# Shaping a minibinder against a sigma-70 region 4 protein

The target is a bacterial protein containing an RNA polymerase sigma factor 70 region 4 type 2 domain. The site is mostly helical, with an adjoining loop, and mixes hydrophobic side chains with charged ones.

Target sequence: MSILPTRTSFNQSASGVLAELKKGDTEKRNEFVWIHQERFYAIALLATDHPETAEQLCITAFQNAFASLRQINPKQLGLPIWDWLAQFIVGACADHHSQYSEASPPPPQLDPSVDGSAQMDWETTVILGTQRVRRCLSSLSPEQQKVFILRHQMSLDYDQIASVLNQTPETIMAWLYRARVQIVKCLGRG

The binder has 64 residues and lays two helices across this site.

Starting sequence: MEFIRRLDRALRRIIEKAEPLIDAAENGTMTPEERAKFERVQEIMDELFRELLNALRYVSRRRR

The two are predicted to dock like this:
Amino acid sequence: MSILPTRTSFNQSASGVLAELKKGDTEKRNEFVWIHQERFYAIALLATDHPETAEQLCITAFQNAFASLRQINPKQLGLPIWDWLAQFIVGACADHHSQYSEASPPPPQLDPSVDGSAQMDWETTVILGTQRVRRCLSSLSPEQQKVFILRHQMSLDYDQIASVLNQTPETIMAWLYRARVQIVKCLGRG
Amino acid sequence: MEFIRRLDRALRRIIEKAEPLIDAAENGTMTPEERAKFERVQEIMDELFRELLNALRYVSRRRR
């Protein structure tokens, strides 16, 4: 029943894609990274607001995904490919947050004011289909933009979004509720 | 944009029912029962927003 998600869910279950990756030549794995890297990077950037950290989280997530190929659970063969793949970037973000929680100060990060070109432009990250939606996204708070994008563009569930943003699921649901109300008001104005 | 207006009316009815739950969520005082109700509201909104975003993509292509 994985044929309803976005653009690639039809007859390509995780099992077919995983079998190709397990055969394992470097070219197939590089192609897989090429296909998915922008979504991973967008999620990691929303989680950290730091381009170099986001890049490292993507690398770690793909490494963990490929390492897991030797231990694929047969019950996972029926999942859509994104359901399997997303857990690795979500996990990398969650591990990052627990590493930089209360025990130590965060490391120095790129300051957007020092190098604005290094920060991902939210308008270029949003690939939702109309300029009206993109313009309405600009009326949201940064937190509301993040949860809306993670839910509606990246197809993460509330617990995954909570892990990515280091928040409770209740906070995520509240932010998303407010974002949706604002988007409807904005779209209604034309 | 009559389709958009119909979705807006459906969402407004949902908003009236969700308002008491959102305050509890923001204050961190939500009971498990209230959380379950709020999750159901969010699932309905997920479906409505999926349809809304698809409809807006279709209208945008045709307006040229």

Every structure and outcome here is a computed prediction, and none is measured. Each mutant is compared with the parent sequence, meaning the best design so far. All mutations are in the binder, and all residues numbered above 100 belong to the target.

## The middle of helix 2

The binder is modified through Met45→Leu, and its predicted affinity holds steady. Both side chains rest against the target's Tyr177 and Arg180, so one medium-sized hydrophobic residue seems to serve as well as the other. The parent sequence keeps Met45.

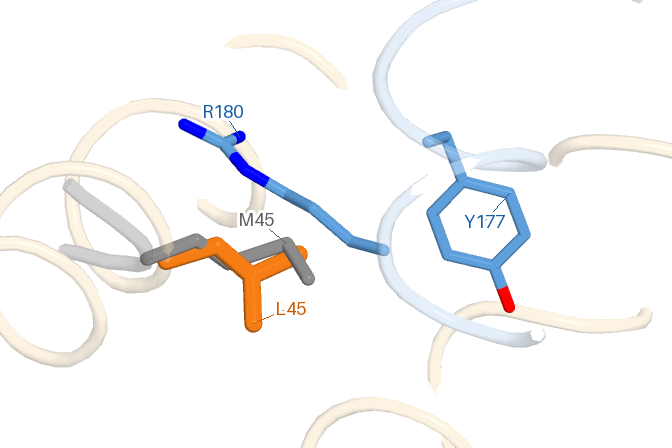
Met45→Leu beside target Tyr177 and Arg180, with the old side chain in gray, the new one in orange and target residues in blue. In every panel, a dashed line is a polar contact in that particular model; the description keeps to bonds found in a majority of the models.

As far as predicted binding goes, Phe49→Ile is neutral. Isoleucine keeps the ring's contacts with target Phe148, His152 and Arg180 but no longer reaches Ile183 or Val184. Binder Gln42 gains contact with Tyr177 and a backbone hydrogen bond to Arg180, which may offset the loss. Phe49 stays.

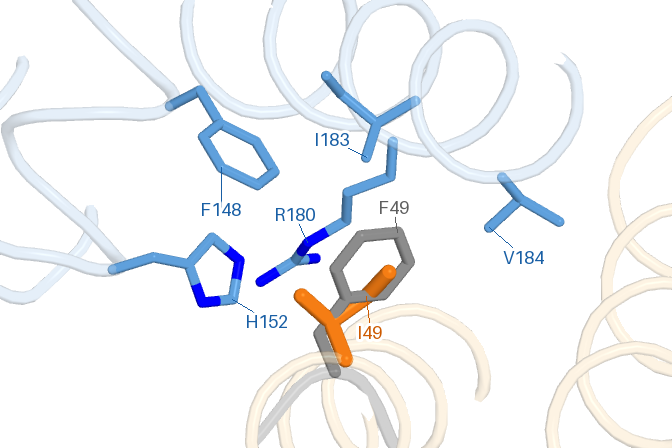
Phe49→Ile among target Phe148, His152, Arg180, Ile183 and Val184.

## The rim of the interface

The Glu26→Gln mutant's engagement with the target likely fades. Glu26, on helix 1, forms a salt bridge with target Arg178, whereas the uncharged glutamine only leans on Ala174. Binder Gln42 also trades its hydrogen bond to the Met173 backbone for one to Tyr158. The lost charge pair is the simplest explanation, and Glu26 is retained.

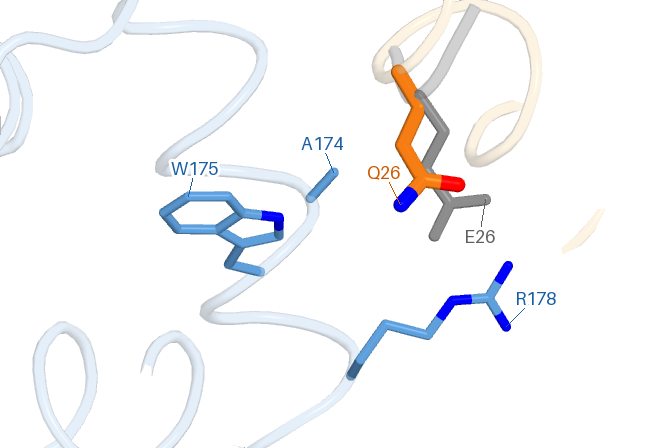
Glu26→Gln near target Ala174, Trp175 and Arg178.

Set against the parent sequence, the Arg35→Glu mutant is predicted to be a weaker binder. Arg35, on helix 2, lies along target Glu170 and forms a salt bridge with it. Glutamate makes no lasting contact, plausibly because like charges now face each other. The mutation is dropped.

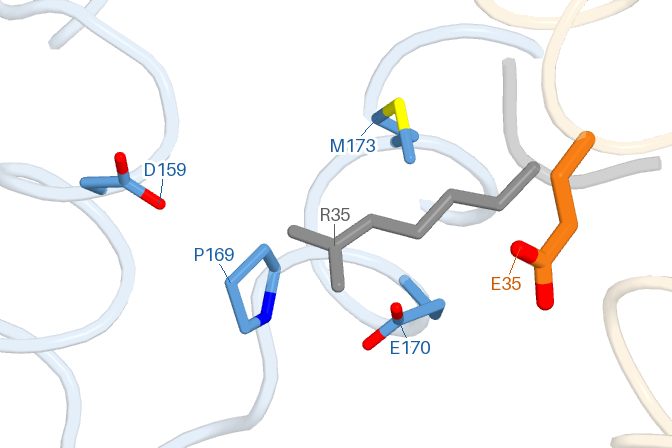
Arg35→Glu near target Asp159, Pro169, Glu170 and Met173.

After Leu48→Ala, the binder likely binds as before. Neither residue at this helix 2 position has a stable contact with the target, so shortening the side chain appears to cost the interface little. A new hydrogen bond from binder Gln42 to target Tyr158 brings no evident benefit, and Leu48 remains.

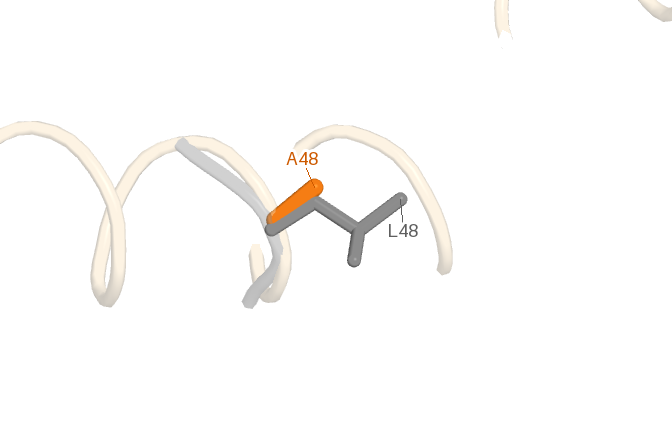
Leu48→Ala, with no target residue close enough to be drawn.

With Arg35→Asp, the binder's computed affinity falls. Aspartate, like glutamate, gives up both the packing and the salt bridge with target Glu170. Acids of different lengths fare alike, which suggests that losing arginine's positive charge and reach matters more than which acid replaces it. Arg35 stays.

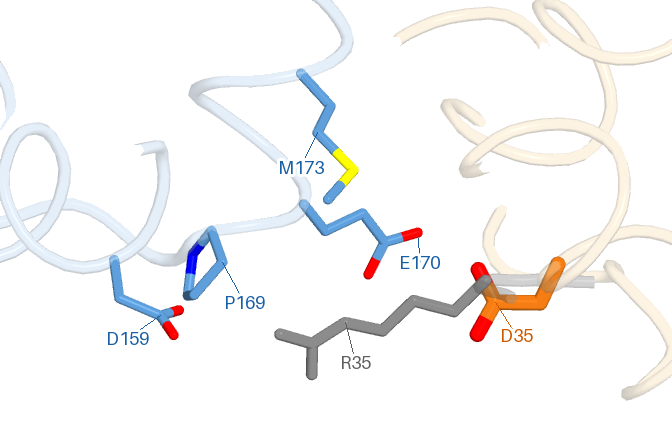
Arg35→Asp near target Asp159, Pro169, Glu170 and Met173.

For modelled binding, Arg57→Pro is neutral. Either residue only grazes Gly129 and Thr130 in the target's loop, while binder Leu52 gains contact with Leu187, and Leu56 with Thr130. Proline usually disrupts helices, but it may be tolerated here because it sits toward the end of helix 2. It is not carried forward.

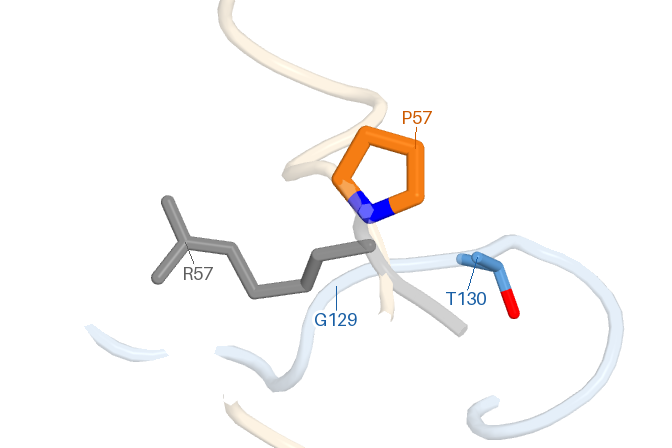
Arg57→Pro beside target Gly129 and Thr130.

## Around the target's Met173

The Gln42→Met mutant's engagement with the target likely intensifies. Gln42, on helix 2, touches target Tyr158 and Met173 and hydrogen-bonds to the Met173 backbone. Methionine gives up that bond but keeps both neighbors, adds Leu176 and Tyr177, and makes a backbone hydrogen bond to Arg180. A flexible, nonpolar side chain seems to suit this largely hydrophobic patch better than an amide does. Met42 joins the parent sequence.

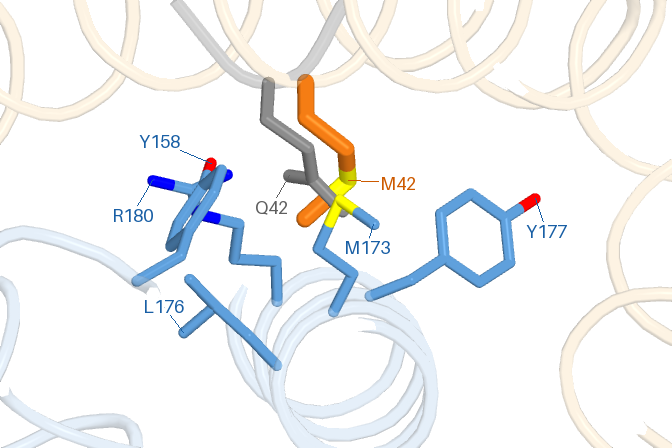
Gln42→Met among target Tyr158, Met173, Leu176, Tyr177 and Arg180.

Compared with this new parent sequence, the Phe38→Glu mutant is predicted to be a far weaker binder. Phe38, a helical turn from Met42, covers target Met173 and Tyr177. The mutant cannot be placed reliably on the target, so its contacts are unknown. Replacing a ring with a charge probably removes important packing and leaves a carboxylate in nonpolar surroundings. Phe38 is kept.

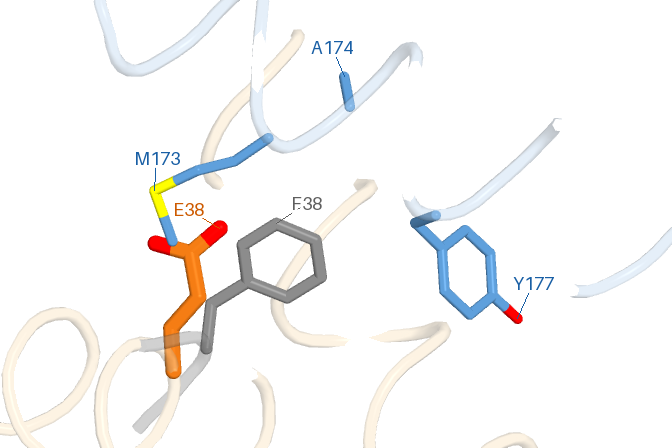
Phe38→Glu near target Met173, Ala174 and Tyr177.

After Ala25→Tyr, the binder is expected to bind more tightly. The small alanine on helix 1 scarcely reaches target Ala174, while tyrosine extends to Glu170 and Met173. Binder Glu26 gains contact with Ala174, though Met42 loses Tyr158. The ring probably helps by covering surface that alanine leaves open. Tyr25 is carried forward alongside Met42.

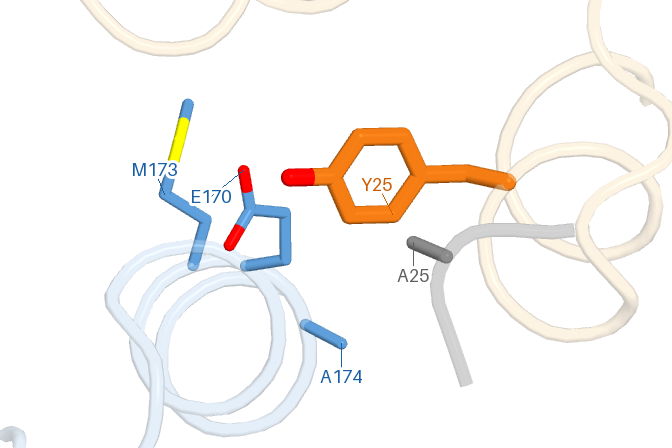
Ala25→Tyr beside target Glu170, Met173 and Ala174.

## The target's loop and the surface around its Val184

The binder is modified through Asp8→Leu + Glu19→Arg + Leu53→Glu, and its predicted affinity holds steady. On helix 1, Asp8 only brushes target Val184, whereas Leu8 settles against Leu187. Arg19 loses glutamate's hydrogen bond to Tyr177 and salt bridge with Arg178. On helix 2, Glu53 exchanges leucine's packing against Val133 and His152 for glancing contacts with Gly129, Thr130 and Val133.

Elsewhere, binder Ile15 gains contact with Tyr177, Asp23 loses a salt bridge with Arg178, and Glu26 leaves Ala174. Gains and losses may cancel, but the contacts do not clearly explain why so much disruption is tolerated. None of the three mutations is kept.

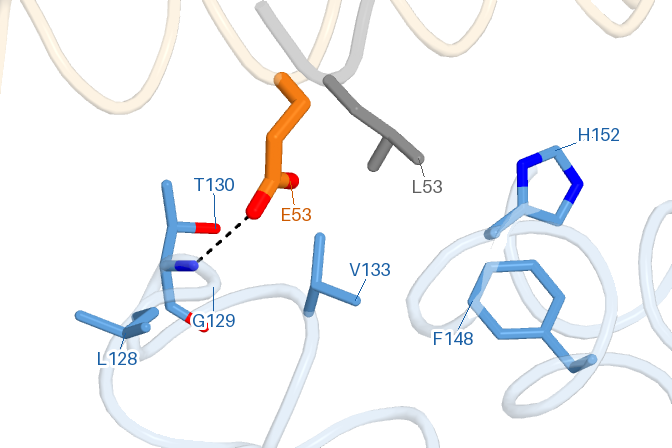
Leu53→Glu near target Gly129, Thr130, Val133, Phe148 and His152.

As far as computed binding goes, Arg57→Glu is neutral. In the current parent sequence, Arg57 rests on target Gly129, and glutamate just skims Gly129 and Thr130. With both proline and a reversed charge tolerated, this side chain appears to contribute little. Arg57 remains.

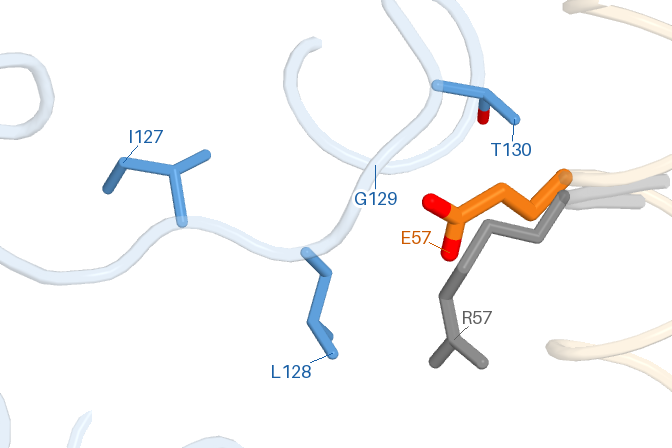
Arg57→Glu beside target Ile127, Leu128, Gly129 and Thr130.

The Ile15→Phe mutant's hold on the target is predicted to weaken. Ile15, on helix 1, contacts target Val181 and Val184. Phenylalanine keeps these and adds packing against Tyr177 and Arg180, plus a backbone hydrogen bond to Tyr177. However, binder Glu26 loses Ala174, and Met42 loses its backbone hydrogen bond to Arg180. The larger ring may unsettle other parts of this interface, a reminder that extra local contacts need not help overall. The parent sequence is unchanged.

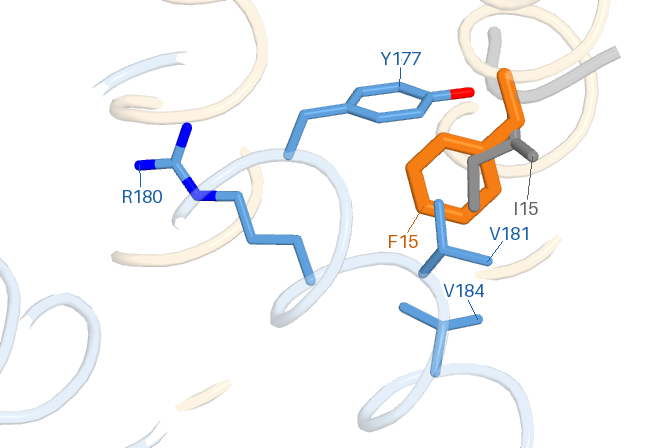
Ile15→Phe among target Tyr177, Arg180, Val181 and Val184.

Set against the parent sequence, the Arg12→Ser + Tyr25→Phe + Phe49→Lys mutant is predicted to be a far weaker binder. In the parent, Arg12 touches target Val184, Tyr25 meets Glu170 and Met173, and Phe49 nestles among Phe148, His152, Arg180, Ile183 and Val184. No trustworthy bound arrangement emerges for the mutant. Lysine in a largely hydrophobic pocket beside an arginine is a plausible cause, but the three effects cannot be separated. All are discarded.

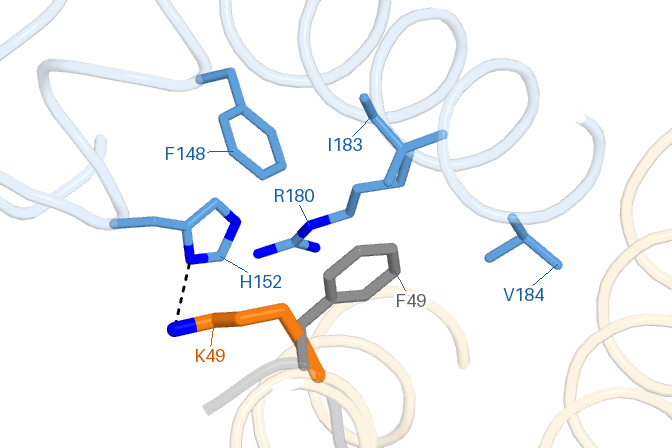
Phe49→Lys among target Phe148, His152, Arg180, Ile183 and Val184.

After Asp8→Leu + Ile15→Phe + Leu53→Phe, the binder is expected to bind more tightly. Leu8 lies against target Val184 and Leu187, where aspartate makes only a fleeting contact with Val184. Phe15 again adds Tyr177 and Arg180 to isoleucine's contacts. Phe53 keeps leucine's Val133 and His152 and also reaches Leu128 and Phe148. Binder Arg12 loses Val184, and Phe49 loses Ile183.

Because Phe15 alone is unfavorable, the gain presumably depends on Leu8, Phe53 or both, perhaps through a change in how the Phe15 ring is accommodated. All three mutations are carried forward.

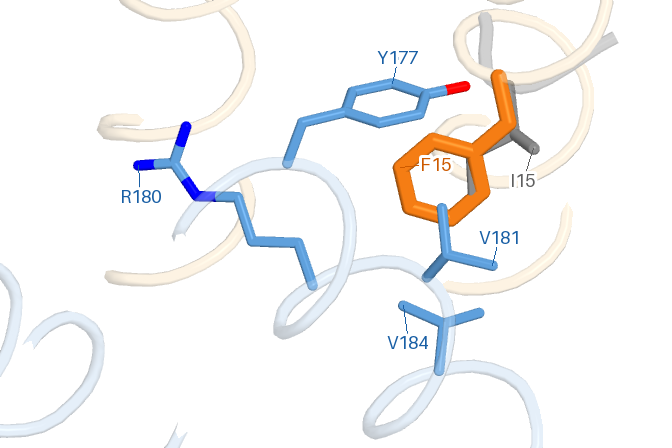
Ile15→Phe in the triple mutant, with target Tyr177, Arg180, Val181 and Val184.

## The whole interface

The best design carries Asp8→Leu + Ile15→Phe + Ala25→Tyr + Gln42→Met + Leu53→Phe. It is predicted to bind far better than the starting design, and its interface is modelled with confidence.

Final sequence: MEFIRRLLRALRRIFEKAEPLIDAYENGTMTPEERAKFERVMEIMDELFRELFNALRYVSRRRR

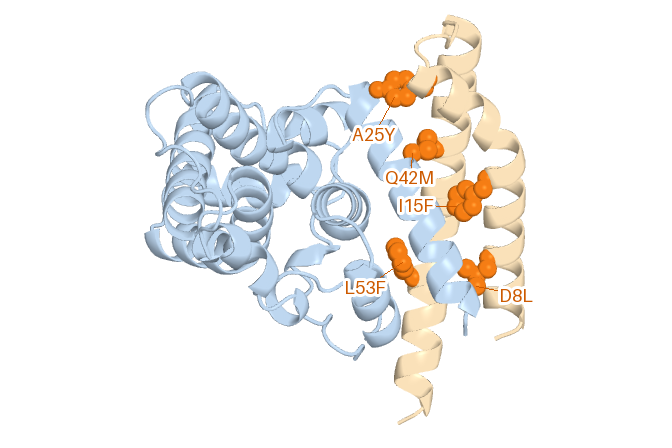
The final complex, with the target in pale blue, the binder in pale orange and side chains that differ from the start as orange spheres.

The predictions favor a continuous hydrophobic face. Binder Phe38 and Met42 cover the patch around target Met173 and Tyr177, supported by Ile22, tyrosine rather than alanine at 25, and methionine or leucine at 45. Position 49 accepts phenylalanine or isoleucine against target Phe148 and His152. Leu8, Phe15 and Phe53 extend this face and are favored as a set, although Phe15 alone is not.

Around that face, the predictions favor complementary charges: binder Arg35 opposite target Glu170, and Glu26 opposite Arg178. The final model also pairs binder Glu19 and Asp23 with Arg178, and Asp46 with Arg151 and Arg180, though none of these is tested alone. Positions 48 and 57 appear permissive. The changes to avoid are an acid at 35 or 38, a neutral amide at 26 and, less certainly, lysine at 49.